Side Chains at the Interface of a Nanobody and a Four-Helix Bundle

The target was an archaeal four-helix bundle protein, possibly one domain of a longer chain.

Target sequence: MQDFKKLKVWQESRELVKEIYKITEKFPMNEQYGITSQMRRAVTSISANIAEGCGKATQKEFRRFLVIANGSNKEVENFLIISNDLGYVNGVQLGEISQRYEKIGKMLTSLIKKLR

Its site brought together both ends of the chain and a helical stretch from the middle. The binder was a 125-residue nanobody, numbered sequentially here.

Starting binder: EVQLVESGGGLVQPGGSLRLSCAASGFTVSTYIMAWFRQAPGKEREGVSGILSEFGIIYYADSVKGRFTISSDNAKNTVYLQMNSLRPEDTAVYYCARPKEDFARGLDESGYAYWGKGTLVTVSS

In silico complex, binder last:
Amino acid sequence: MQDFKKLKVWQESRELVKEIYKITEKFPMNEQYGITSQMRRAVTSISANIAEGCGKATQKEFRRFLVIANGSNKEVENFLIISNDLGYVNGVQLGEISQRYEKIGKMLTSLIKKLR
Amino acid sequence: EVQLVESGGGLVQPGGSLRLSCAASGFTVSTYIMAWFRQAPGKEREGVSGILSEFGIIYYADSVKGRFTISSDNAKNTVYLQMNSLRPEDTAVYYCARPKEDFARGLDESGYAYWGKGTLVTVSS
């Protein structure tokens, strides 16, 4: 079992959660149960699955939860691109946030490979 | 050429402390799991602690949790094992090890391919 608070990819995911909650505060109210809700669910799933995986007794189960977290990270990328298409997120905001989720994706992919 | 050189072993009284060092060359320690193993006379070699510092992943054997601390100084390409509250049953030759591939192996000896020569720790009054 690992202490998730010391895991560097969890620390990055925590920051992404803050960024997504901040940017979605400005989304239209008609998205409250639409893309706002979906994006917040996806981004919190990254950190939650990393933390849950750290509580598992086996490397196989830890890896499995990191794979799930990586999928949620891709969902966040998808929703940010769509939010930019809809005009909710401008290109500067997308560029800034994209550095975070891209870093998380690289870290998860590399760690998943090392845990096989 | 992969090389691992342990140092810091010695004779210490029960309750005492030692810090072991593993100086690595031929590779970057932060990208591999680096582990300490130990072998007491007449016993099988057993895992003690491991670190994959790139990700902040750390392993401890249950027998050493709370007493031993693994760390790395990536600038010096060196891994440390701080051993506190030492007991006679900690008496062993301590080895630094790295797997052949950059896979995380936890504390399973069969995953490790490169070994130092070891450093003797004796805990005795």

All structures, and all verdicts on whether binding rose, fell or held, were computed rather than measured.

The first design made Ile57→Ser in the binder's CDR2, where isoleucine rested against the target's Gln2, Leu7 and Leu111. Once serine was introduced, the predicted binding became much weaker. No reliable pose emerged, perhaps because a small polar group covers leucines poorly.

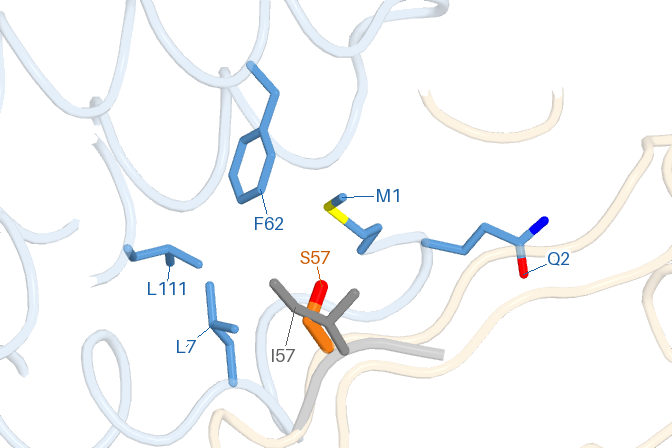
Ile57→Ser near the target's Leu7, Phe62 and Leu111, with the old side chain gray, the new one orange and target residues blue. Each close-up shows one of several predicted models, with close polar atoms joined by dashes; the description keeps to bonds found in a majority of the models.

Tyr59→Leu replaced a CDR2 ring that grazed the target's Gln2, Gln59 and Leu115. For this variant, predicted affinity held steady, so the starting design stayed. Leucine only brushed Gln2, suggesting that a sizeable nonpolar group could stand in for the ring.

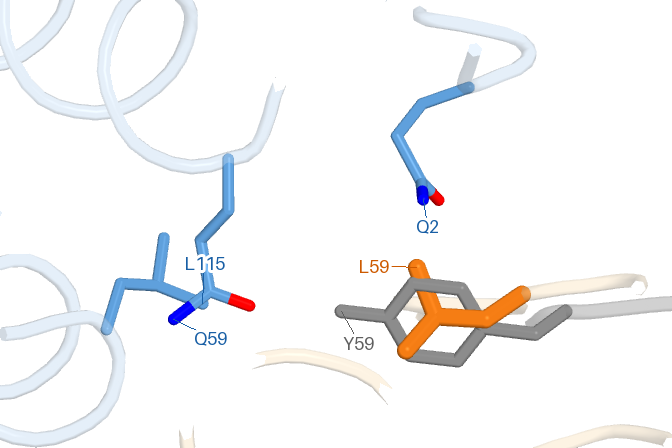
Tyr59→Leu beside the target's Gln2, Gln59 and Leu115.

Tyr59→Ser exchanged the same lightly engaged ring for a small alcohol. Here the substitution lowered predicted binding. The complex could not be modelled with confidence, so tyrosine's bulk may have mattered more than its faint contacts implied.

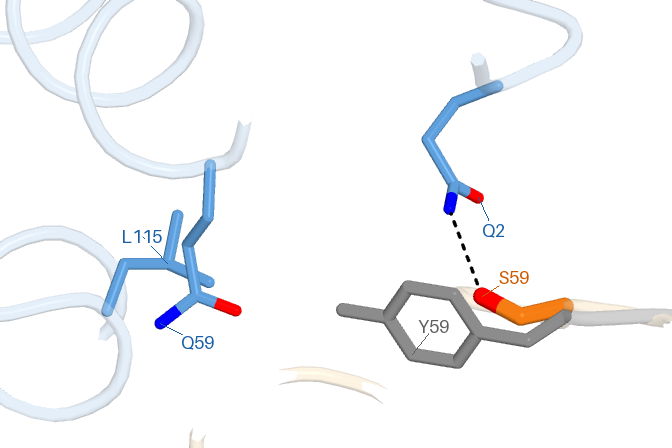
Tyr59→Ser with target residues Gln2, Gln59 and Leu115.

Tyr59→Asp put a short acid in the ring's place near the target's Leu115. The calculation flagged a large affinity loss. The pose was again uncertain; shielding a charge from water there was plausibly costly.

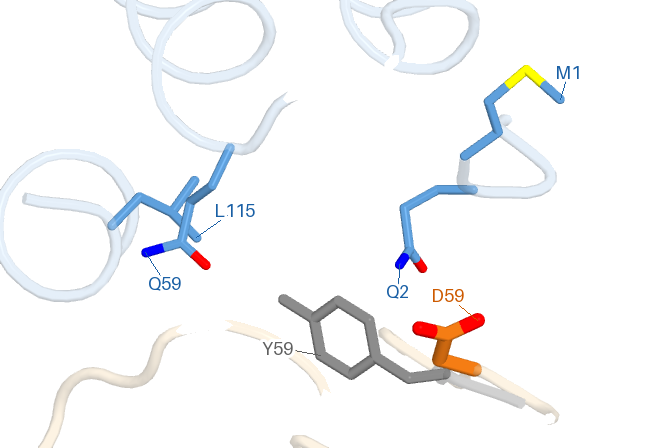
Tyr59→Asp near the target's Met1, Gln2, Gln59 and Leu115.

In CDR1, Thr31→Asp changed a residue with a backbone hydrogen bond to the target's Lys114. With aspartate introduced, the binder was predicted to be neither tighter nor weaker. The bond gave way to a glancing contact, so it was probably dispensable.

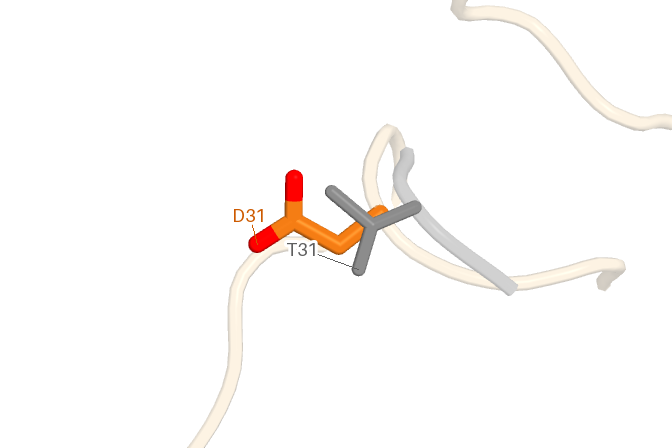
Thr31→Asp, with no target residue near enough to draw.

Leu52→Glu altered a CDR2 residue that skimmed the target's Lys114. For this variant, computed affinity hardly moved. Glu52 and the binder's Glu54 both formed salt bridges to that lysine, but the binder's Asp102 lost its own and Ser53 lost a hydrogen bond to the target's Lys8. Gains and losses may have cancelled.

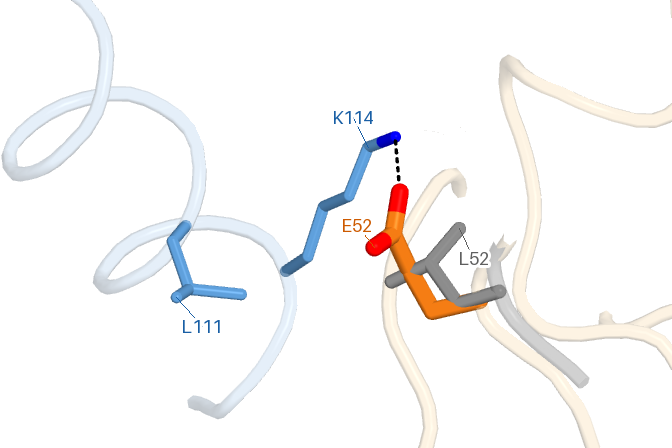
Leu52→Glu beside the target's Leu111 and Lys114.

Tyr59→Glu tried a longer acid where the ring lightly met the target's Gln2, Gln59 and Leu115. Here predicted binding fell sharply. No trustworthy pose was found, and, as with aspartate, negative charge seemed unwelcome.

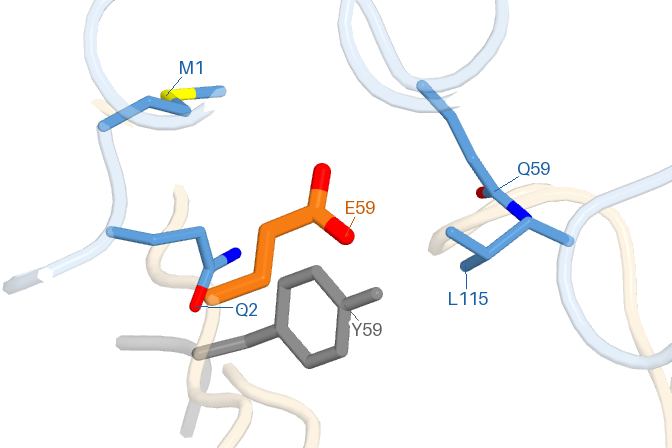
Tyr59→Glu among the target's Met1, Gln2, Gln59 and Leu115.

Gly56→Leu added a side chain where CDR2 passed the target's Gln2, Lys6, Leu7 and Lys8. The prediction indicated little effect on affinity. Leucine made only marginal contacts. The binder's Ser53 and Phe55 lost backbone hydrogen bonds to Lys8, possibly offset by new contacts elsewhere, including one between its Leu52 and the target's Lys114.

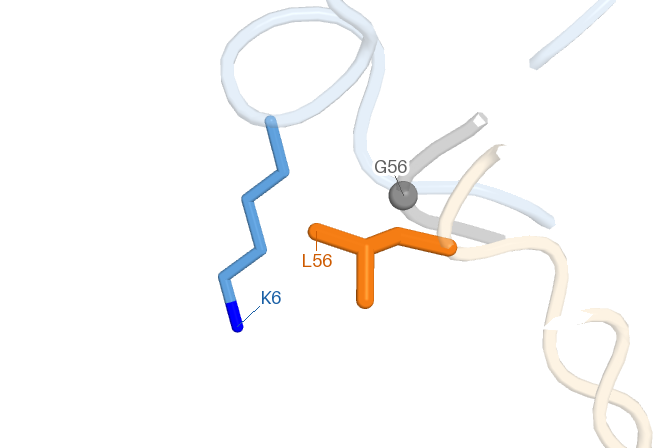
Gly56→Leu next to the target's Lys6.

Glu54→Gln neutralized a CDR2 side chain in slight contact with the target's Lys8 and Lys114. Once glutamine was in place, expected binding remained about the same. It grazed both lysines and the target's Ser110, suggesting that the charge was not essential in this design.

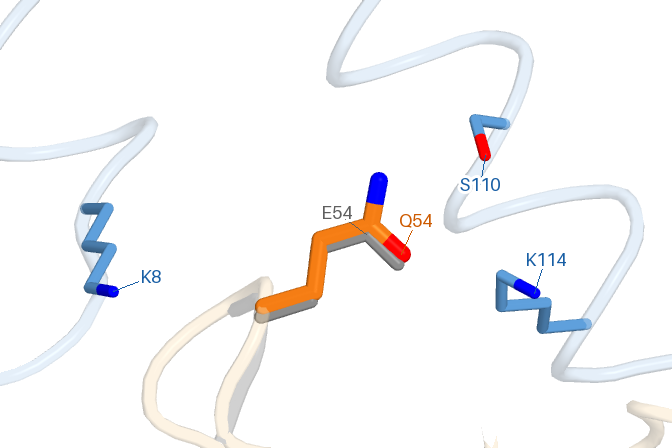
Glu54→Gln with the target's Lys8, Ser110 and Lys114.

Glu54→Trp placed a large ring system near those same lysines. For this variant, predicted affinity declined steeply. No dependable pose resulted; the position may have lacked room for a rigid, bulky group.

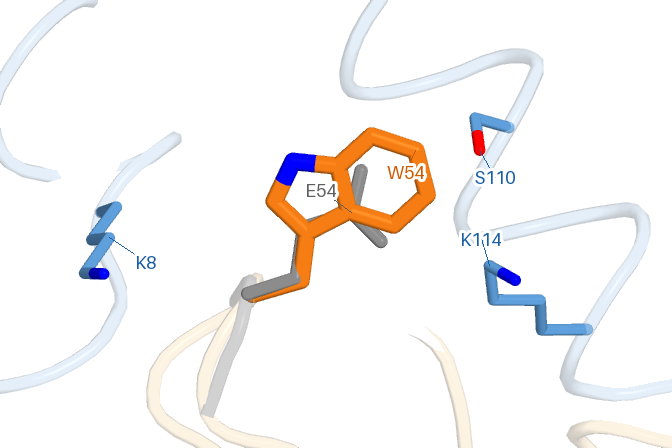
Glu54→Trp laid onto the earlier design's pose, near the target's Lys8, Ser110 and Lys114.

Ile57→Tyr enlarged the residue lying against the target's Gln2, Leu7 and Leu111. Here computed binding stayed level, and the starting design remained the best design so far. Tyrosine reached the target's Phe62 and Leu115 but left Leu111, apparently trading one hydrophobic contact for others.

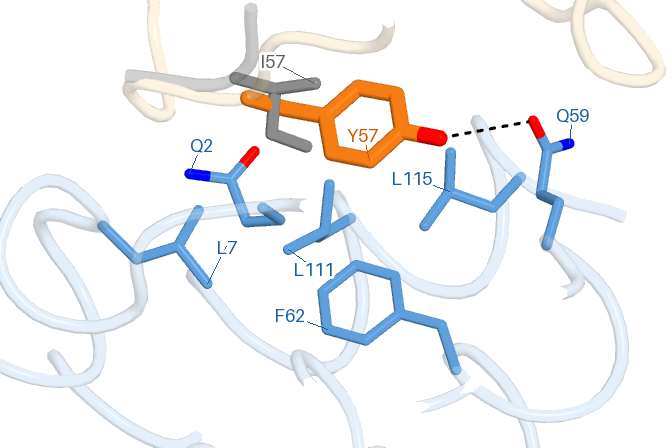
Ile57→Tyr among the target's Leu7, Phe62, Leu111 and Leu115.

Ile57→Val shortened that same isoleucine by one carbon. The calculation pointed to an affinity gain, and this became the best design so far. Valine kept only the Leu111 contact. Elsewhere, the binder's Leu52 and Glu54 engaged the target's Lys114, and its Tyr59 hydrogen-bonded to the target's Gln59, although its Ala104 lost a backbone bond to Lys114. A compact nonpolar group may have let the loop settle better.

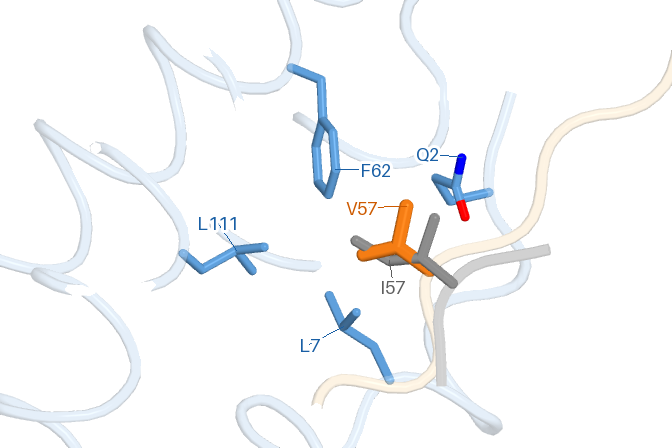
Ile57→Val near the target's Gln2, Leu7, Phe62 and Leu111.

On the Val57 background, Glu54→Tyr replaced a glutamate now salt-bridged to the target's Lys114. With tyrosine introduced, the binder was predicted to be far weaker. Its placement was uncertain. Since glutamine had been tolerated and tryptophan had not, aromatic bulk was a likelier cause than lost charge alone.

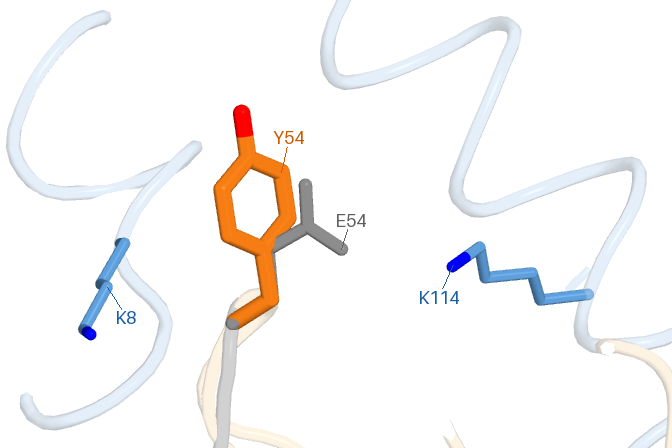
Glu54→Tyr laid onto the earlier design's pose, beside the target's Lys8 and Lys114.

Tyr59→Phe removed the hydroxyl from a residue now hydrogen-bonded to the target's Gln59. For this variant, predicted affinity improved, and the substitution was kept alongside Val57. The ring made only light contacts, while the binder's Val57 gained the target's Phe62 and its Asp102 lost the Lys114 salt bridge. The contacts did not clearly explain the gain, though a preference for nonpolar bulk fitted all the variants here.

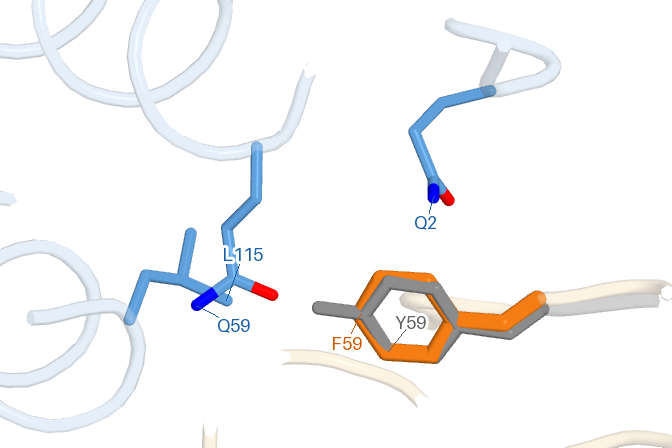
Tyr59→Phe beside the target's Gln2, Gln59 and Leu115.

In CDR3, Arg105→Glu reversed the charge of a residue that brushed the target's Gln59 and Arg116. Here the substitution raised predicted binding and was retained. Both Glu105 and the binder's Phe59 now lay against the target's Gln59. Glu105 formed no salt bridge, but removing a positive charge near Arg116 may have eased repulsion.

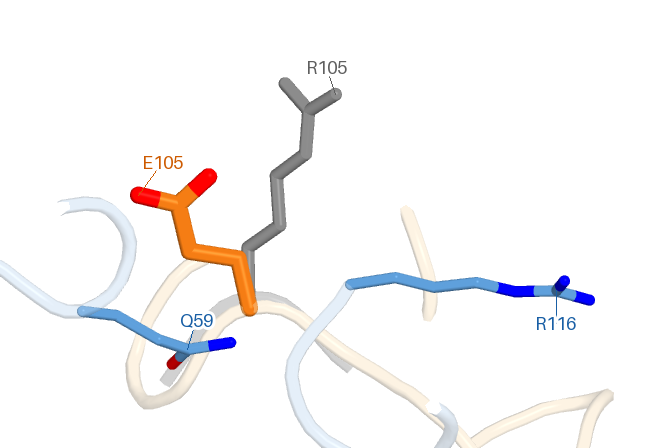
Arg105→Glu near the target's Gln59 and Arg116.

The best design overall carried Ile57→Val + Tyr59→Phe + Arg105→Glu. Its interface was modelled with confidence, and its predicted binding far exceeded that of the starting design.

Final binder: EVQLVESGGGLVQPGGSLRLSCAASGFTVSTYIMAWFRQAPGKEREGVSGILSEFGVIFYADSVKGRFTISSDNAKNTVYLQMNSLRPEDTAVYYCARPKEDFAEGLDESGYAYWGKGTLVTVSS

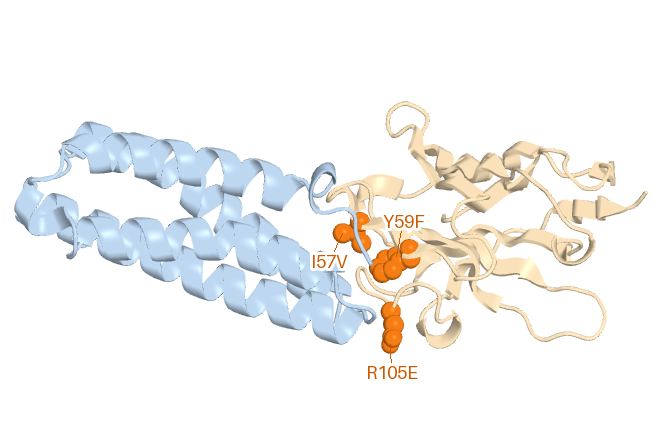
The final complex, with the target pale blue, the binder pale orange and the substituted side chains as orange spheres.

In that model, the binder's Phe55 covered the target's Met107, Ser110 and Leu111, while backbone hydrogen bonds tied CDR2 to Gln2 and Lys8, and CDR3 to Gln59 and Lys114. The binder's Leu52, Glu54 and Phe103 surrounded Lys114, with Phe103 also meeting Arg116. Phe55 and Phe103 were never varied, so their importance rested on contacts alone.

On the binder, the predictions favored a compact hydrophobic residue at 57 against the target's Phe62 and Leu111, a nonpolar ring at 59, a flexible polar side chain at 54, and glutamate over arginine at 105. Extra acids at 31 and 52, or leucine at 56, brought no expected benefit. The predictions argued against serine at 57 or 59, acids at 59, and bulky aromatics at 54.